Editing a nanobody against a ubiquinol-cytochrome c chaperone domain protein

An arginine stands on one of the helices of this binding site, offering a positive charge, hydrogen bond donors and a long flank to lean against, close to a cluster of aromatic rings. It belongs to our target, a ubiquinol-cytochrome c chaperone domain-containing protein from Rhodospirillales. Every structure and every effect on binding described here came from computation, and none was measured.

The target sequence, which may be one domain of the protein: MPFSRFFKRRRFDDAANALYVALVEQSRQPAFYRDLGVADTLEGRYDMIILHAYMLFRRLGKGDDGGLRELSQETFDFMFNDMDQNLREMGVTDTGIGKRVQRMAEAFYGRTAAYDKALGQGGRALQQALGRNLYQGVMVPAETEDRMAAYVLAQMAHLDTIADATLLTGQITFIPLAE

The starting nanobody: QVQLVESGGGLVQPGGSLRLSCAASGFYFVLSTMNWVRQPPGKGLEWVSGISPSGDKTTYADSVEGRFTIIRDNDKKMVYLQMTSLKTEDTAVYYCAKDKYTFNSRLGNLDDLDSEGQGTQVTVSS

Structure prediction before any mutation:
């Protein structure tokens, strides 16, 4: 096997777990659903996880340390392994698992690409991407979209202040939703 | 478990065409950057081509650009390498390979690859 030297190492197991737990806990904060109109459904909860994972992976991609690349991938693997396990615990059969996980992966890729494009465009592009990808066409007041966009921008700015060395430990906190 | 199965290799004359296929399973194919690499006789591995998860970005080694086309089908979990204008220098075992990174993939970097198939032999000879 010409690639045997590429044997996978789990260098950041504890840090990846900590990052995944942190992003899920932030995504579940009740205020998003109660006050910011995110649907309190499996899909809405997943869309919140995608949004927070996007912000975290965007920050990890900014660092110069090759360890951040490995950490980002290990955190991503944790996320999809947990999704697979959650589907199985809900009773999705082995024959149905593959299709369900594939659709979740496609949604993740599509939504993160949409957010990344929107941030590059500026203006109201982020609110529009949130409307399509988080709110999924359900009408919410414009000020609600503005509050969610402001939260996303503030959270990304906060993540930018965290040193690479701190990220590598996985011991980070997300800022709360501002009132 | 990651499985990559290459096929479509064979004997072809210079100037000929050949299409390689790679069937993928055991991982989230739609989120993976995929590559073709090759090993010419008695030589080391050479990266040939790479394709992003969505298929919107493709890259090629200088030696094959303009002659080879990488294609993916996410519904069928397949990667293809369409080879045209084949040269004797293209003789090699061709491997389909998965990048270990979903984001920040450095296409053309063999050190980022973590899985490959058994390979398929391409022989270009008159």
């Amino acid at each position: 096997m010409p690639f045997s030297r590429f044997f996978k190492r789990r260098r950041f197991d504890d840090a990846a777990n900590a990052l995944y737990v942190a992003l899920v806990e932030q995504s579940r904060q009740p205020a998003f659903y109660r006050d910011l109109g995110v649907a309190d459904t499996l899909e809405g909860r997943y869309d919140m996880i995608i949004l927070h994972a996007y912000m975290l992976f965007r920050r990890l991609g900014k660092g110069d340390d090759g360890g951040l690349r490995e950490l980002s991938q290990e955190t991503f693997d944790f996320m999809f392994n947990d999704m697979d396990q959650n589907l199985r615990e809900m009773g999705v059969t082995d024959t149905g698992i593959g299709k369900r996980v594939q659709r979740m992966a496609e949604a993740f890729y599509g939504r993160t690409a949409a957010y990344d494009k929107a941030l590059g465009q500026g203006g109201r592009a982020l609110q529009q991407a949130l409307g399509r990808n988080l709110y999924q066409g359900v009408m919410v007041p414009a000020e609600t979209e503005d509050r969610m966009a402001a939260y996303v921008l503030a959270q990304m700015a906060h993540l930018d202040t965290i040193a690479d060395a701190t990220l590598l430990t996985g011991q980070i906190t997300f800022i709360p939703l501002a009132e | 478990q990651v499985q990559l199965v290459e096929s479509g290799g064979g004997l072809v004359q210079p100037g000929g065409s050949l299409r390689l296929s790679c069937a993928a399973s055991g991982f989230y194919f739609v989120l993976s950057t995929m590559n073709w690499v090759r090993q010419p006789p008695g030589k080391g591995l050479e990266w040939v081509s790479g394709i992003s998860p969505s298929g919107d970005k493709t890259t090629y080694a200088d030696s094959v650009e303009g002659r080879f086309t990488i294609i993916r089908d996410n519904d069928k979990k397949m990667v293809y390498l369409q080879m045209t204008s084949l040269k004797t220098e293209d003789t090699a075992v061709y491997y389909c390979a998965k990048d270990k990174y979903t984001f920040n993939s450095r296409l053309g970097n063999l050190d980022d690859l973590d899985s490959e198939g058994q390979g398929t032999q391409v022989t270009v000879s008159s």

Residues are numbered sequentially along each chain, without an antibody numbering scheme. Our arginine was the target's Arg69, and in the starting model the binder's long third loop met it with Tyr101, Asn104, Arg106 and Asp112. From the same loop, Phe103 lay against target Phe57 and Phe76. Binder Tyr28 and Leu31 covered a patch around target Phe80, while the nanobody's framework met the target's N-terminal loop. Each mutant was made from the best design so far, which we will call the working design, and was compared with it.

The first edit, K100R, gave a higher predicted affinity. The binder's lysine had only grazed target Gln73, and the arginine brushed Lys8, Glu70 and Gln73. Its broad charged tip may have suited Glu70, but such faint contacts explained little. Arg100 entered the working design.

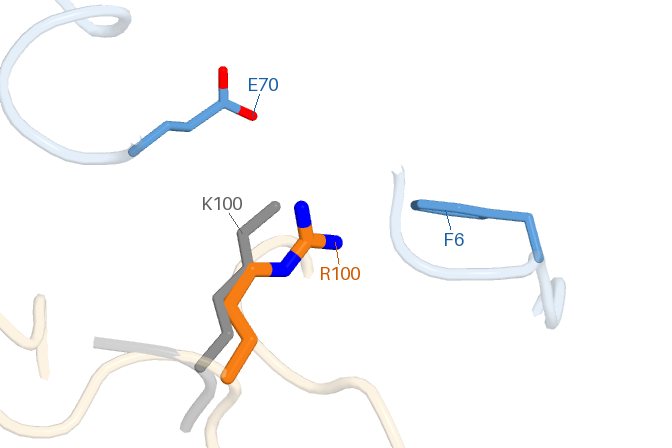
K100R is shown with the old side chain in gray, the new one in orange, and target Phe6 and Glu70 in blue. These views use one predicted model apiece and draw its polar contacts as dashes; only those that persist from model to model count as bonds in the text.

With N104W, predicted affinity was far lower. Binder Asn104 had rested against target Arg69 and hydrogen-bonded to it through its own backbone. The tryptophan mutant could not be placed reliably, so we can only suspect that the double ring was too bulky. The asparagine stayed.

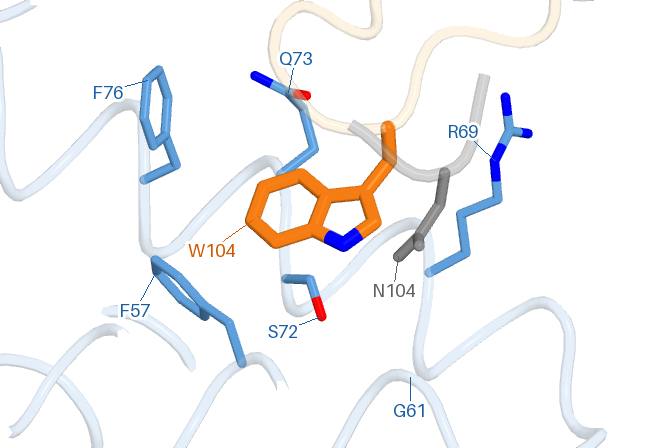
N104W is drawn among target Phe57, Gly61, Arg69, Ser72, Gln73 and Phe76.

Y101D also lowered predicted affinity sharply. The binder's tyrosine had spread across target Arg69, Glu70 and Gln73, whereas the mutant had no trustworthy bound arrangement. Aspartate might look like a partner for Arg69, but it probably gave up a broad contact surface while bringing negative charge near Glu70. The edit was dropped.

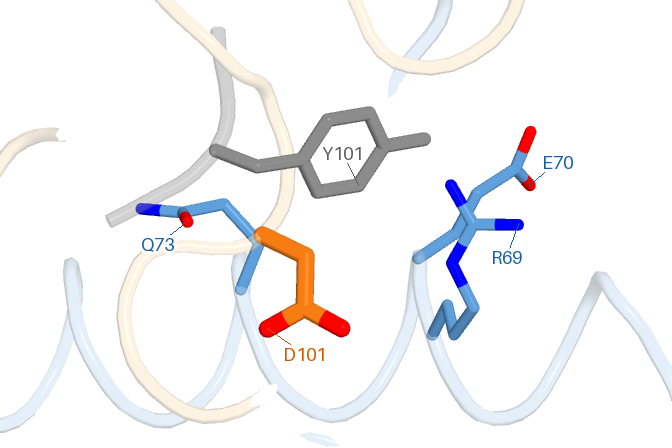
Y101D appears beside target Arg69, Glu70 and Gln73.

In the binder's first loop, Y28T left predicted affinity lower. In the working design, Tyr28 hydrogen-bonded to target Asp84 and leaned on Val101. Threonine did neither and merely skimmed target Ala105. It too has a hydroxyl, but presumably held it too close to the backbone to reach Asp84, and the tyrosine was retained.

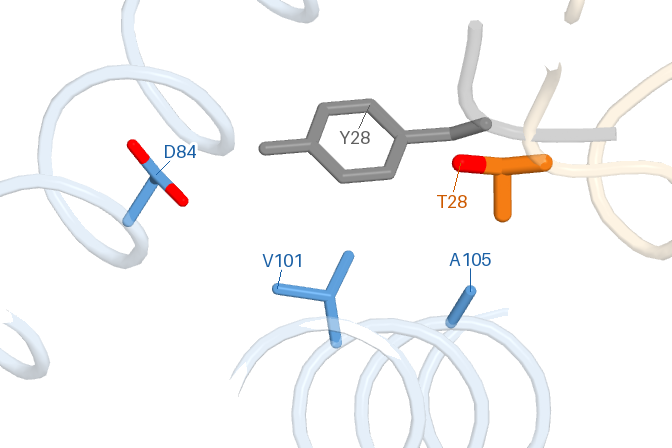
Y28T is shown with target Asp84, Val101 and Ala105.

Predicted affinity was about the same after N104Q. Glutamine kept the backbone hydrogen bond to target Arg69 and, being one carbon longer, reached the backbone of Phe57 to form another. Meanwhile binder Phe103 traded its contact with target Phe76 for one with Thr112. These changes brought no net benefit, and the working design stood.

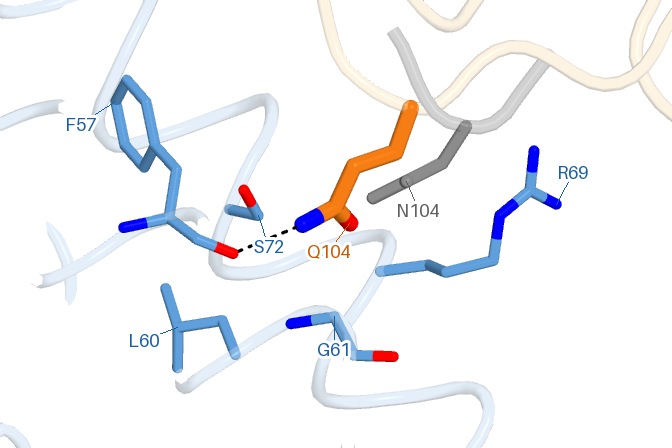
N104Q is drawn with target Phe57, Leu60, Gly61, Arg69 and Ser72.

The Y28V mutant had a lower predicted affinity and was set aside. The tyrosine's hydrogen bond to target Asp84 disappeared, and valine scarcely reached Val101 and Ala105. A polar and a nonpolar short side chain had now fared alike, suggesting that reach mattered here.

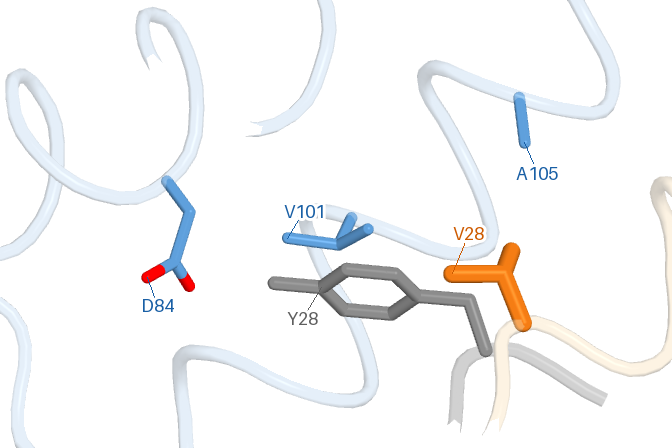
Y28V appears with target Asp84, Val101 and Ala105.

R100Y left predicted affinity essentially unchanged. Where the binder's arginine had made only glancing contacts, tyrosine settled against target Lys8 and Gln73. A positive charge was apparently not essential, perhaps because the ring's packing made up for it. Arg100 remained.

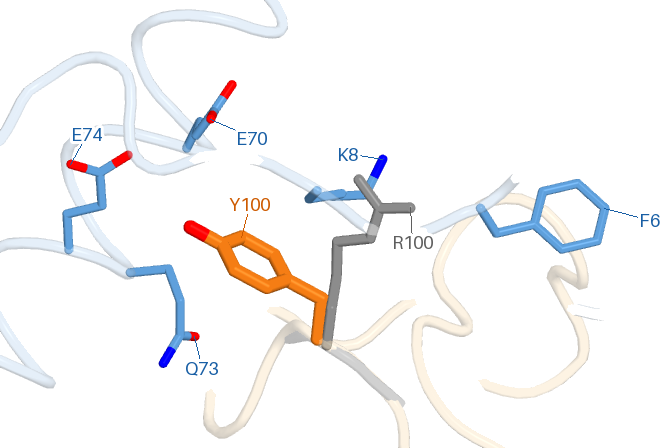
R100Y is shown among target Phe6, Lys8, Glu70, Gln73 and Glu74.

N104H raised predicted affinity. Histidine preserved the asparagine's backbone hydrogen bond to target Arg69, added hydrogen bonds to Ser72 and the backbone of Phe57, and nestled against Phe57 and Gly61. Glutamine had reached that same backbone without benefit, so the fit of a compact polar ring may have made the difference. Contacts shifted elsewhere too: binder Phe103 gained target Thr112, while binder Tyr28 lost its bond to Asp84. His104 joined Arg100 in the working design.

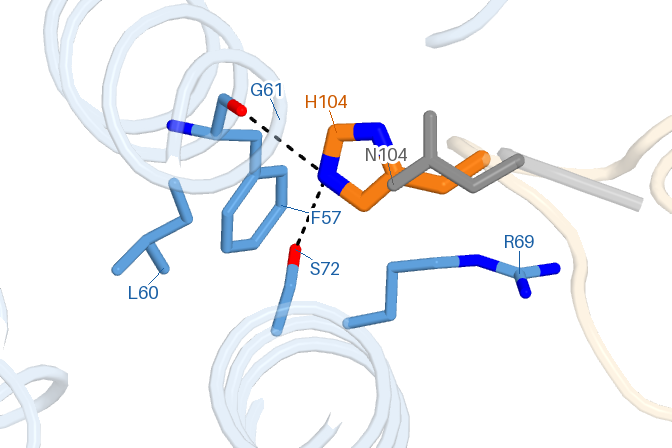
N104H is drawn with target Phe57, Leu60, Gly61, Arg69 and Ser72.

After L113V, predicted affinity held level. Binder Leu113 had made no lasting contact with the target, while valine touched its Phe3, and binder Arg100 gained a salt bridge to target Asp77. Added contacts in a model thus did not guarantee a gain, and the edit was not kept.

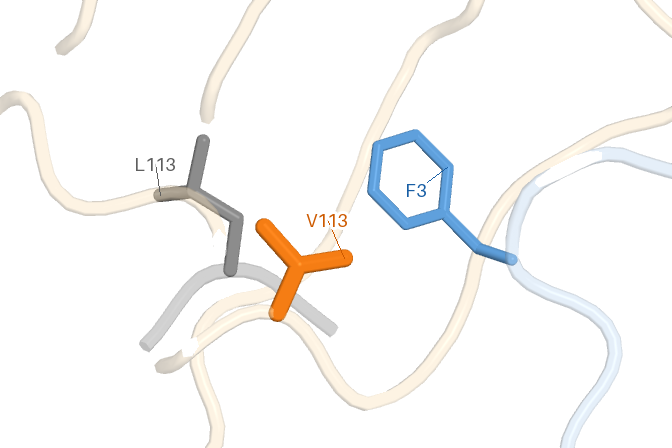
L113V appears beside target Phe3.

S54N likewise made no appreciable difference to predicted affinity. The binder's serine had sat against target Tyr109, and asparagine did the same while adding a hydrogen bond to it. Such a bond can simply replace one to water, which may be why it earned nothing. Ser54 stayed.

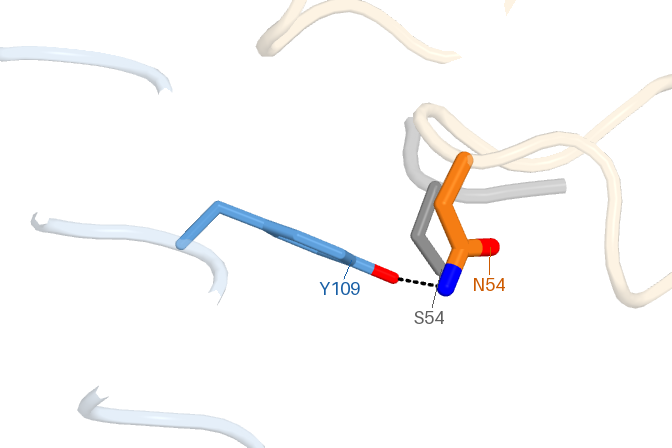
S54N is shown with target Tyr109.

Predicted affinity fell with V30K. Binder Val30 had contacted target Ala105 and Glu106, and lysine kept only Glu106, without forming a salt bridge. Next door, binder Leu31 lost target Phe76. A compact nonpolar side chain seemed to sit better on this helix than a long charged one, and valine was retained.

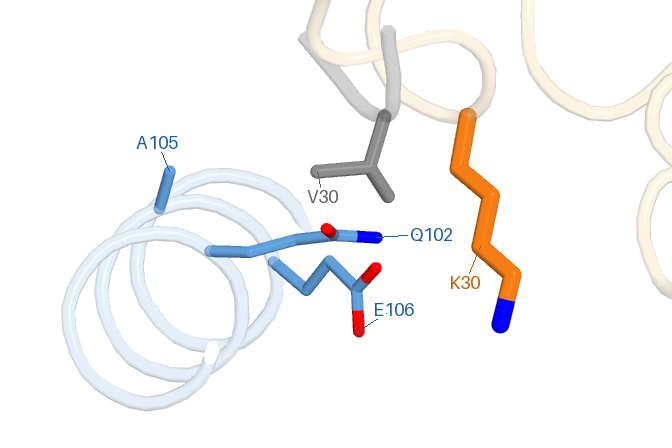
V30K is drawn with target Gln102, Ala105 and Glu106.

For R100L, predicted affinity was lower. In the current working design, binder Arg100 formed a salt bridge with target Glu70, whereas leucine only brushed Gln73. Since tyrosine had been tolerated earlier, the likely problem was that leucine offered neither a charge nor a long reach with a polar tip. The edit was discarded.

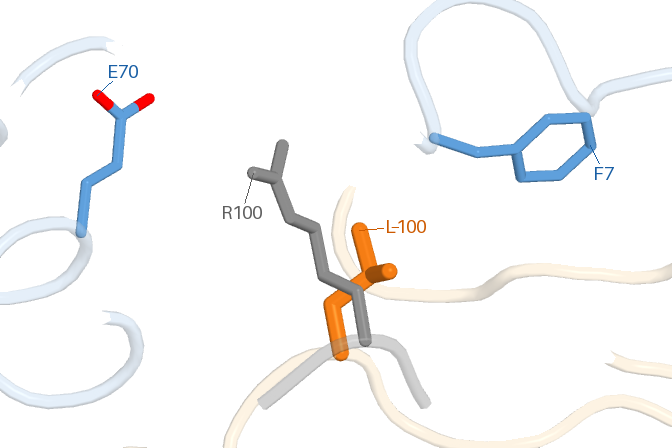
R100L appears with target Phe7 and Glu70.

F103R drove predicted affinity much lower. The binder's phenylalanine had been seated among target Tyr54, Phe57, Phe108 and Thr112, and of these arginine touched only Phe57. Losing aromatic packing and putting a charge into a largely nonpolar pocket were both plausible costs. Phe103 was kept.

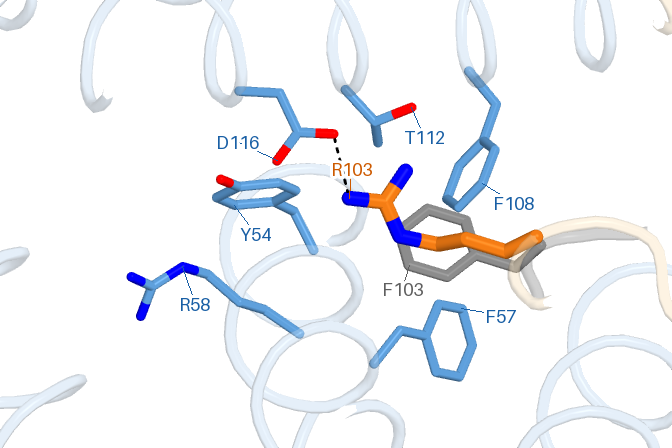
F103R is shown among target Tyr54, Phe57, Arg58, Phe108, Thr112 and Asp116.

The T102S mutant came out higher in predicted affinity. Like threonine, serine hydrogen-bonded to target Gln73 through both backbone and side chain and lay against Phe76, so the local contacts did not explain the gain. Removing a methyl group may have let the binder settle differently, since its Tyr28 regained the hydrogen bond to target Asp84 and its Val30 shifted from Glu106 to Gln102. Ser102 was carried forward.

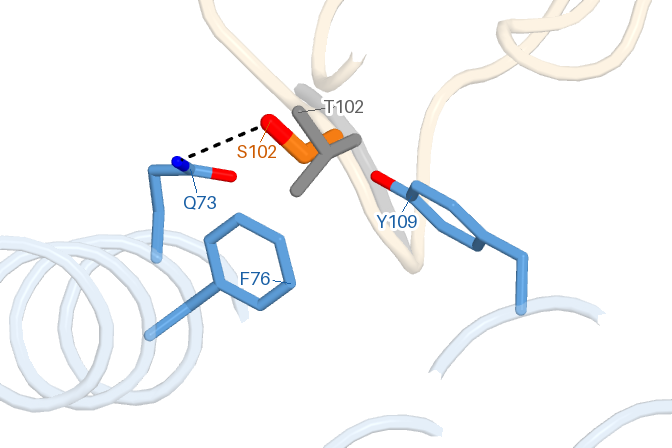
T102S is drawn with target Gln73, Phe76 and Tyr109.

H104N, which restored the starting residue, lowered predicted affinity. Asparagine kept the hydrogen bonds to target Arg69 and Ser72, but lost the histidine's bond to the Phe57 backbone and its packing against Phe57 and Arg69. Binder Phe103 also lost target Tyr54 and Thr112, suggesting that histidine helped seat its neighbor. His104 stayed.

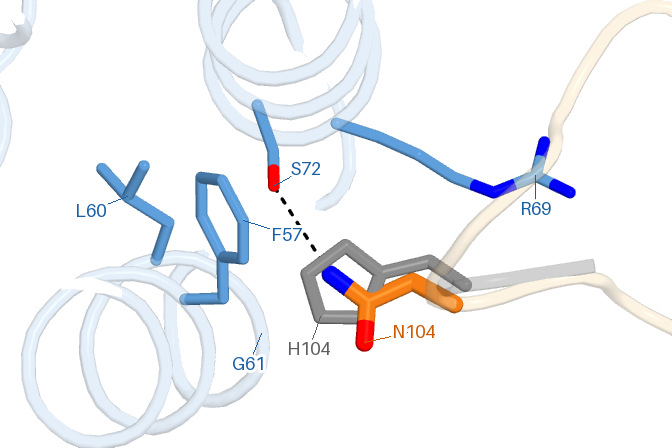
H104N appears with target Phe57, Leu60, Gly61, Arg69 and Ser72.

The best design overall was K100R+T102S+N104H. Its predicted affinity was far higher than that of the starting nanobody, and its interface was modelled with moderate confidence.

Its sequence: QVQLVESGGGLVQPGGSLRLSCAASGFYFVLSTMNWVRQPPGKGLEWVSGISPSGDKTTYADSVEGRFTIIRDNDKKMVYLQMTSLKTEDTAVYYCAKDRYSFHSRLGNLDDLDSEGQGTQVTVSS

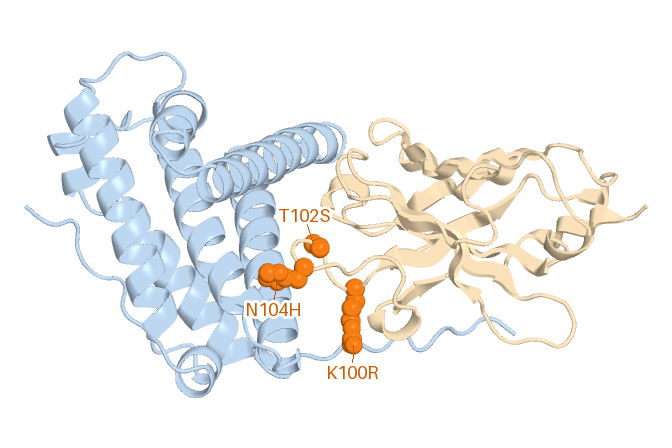
The whole final complex is shown with the target in pale blue, the binder in pale orange, and the side chains that differ from the start as orange spheres.

So what did this target want from a binder? The predictions favored an interface carried by the binder's third loop: a broad ring at 101 over target Arg69 and Gln73, a small hydroxyl side chain at 102 bonded to Gln73, phenylalanine at 103 in the aromatic pocket, and histidine at 104 against Phe57 and Ser72. At binder position 100 they favored arginine, with tyrosine comparable when it was tried. In the first loop they preferred a tyrosine at 28, long enough to reach target Asp84 and Val101, and valine over lysine at 30.

The predictions weighed most heavily against aspartate at 101, arginine at 103 and tryptophan at 104, and also against short side chains at 28 and leucine at 100. Extra contacts from binder positions 54 and 113 brought no predicted advantage.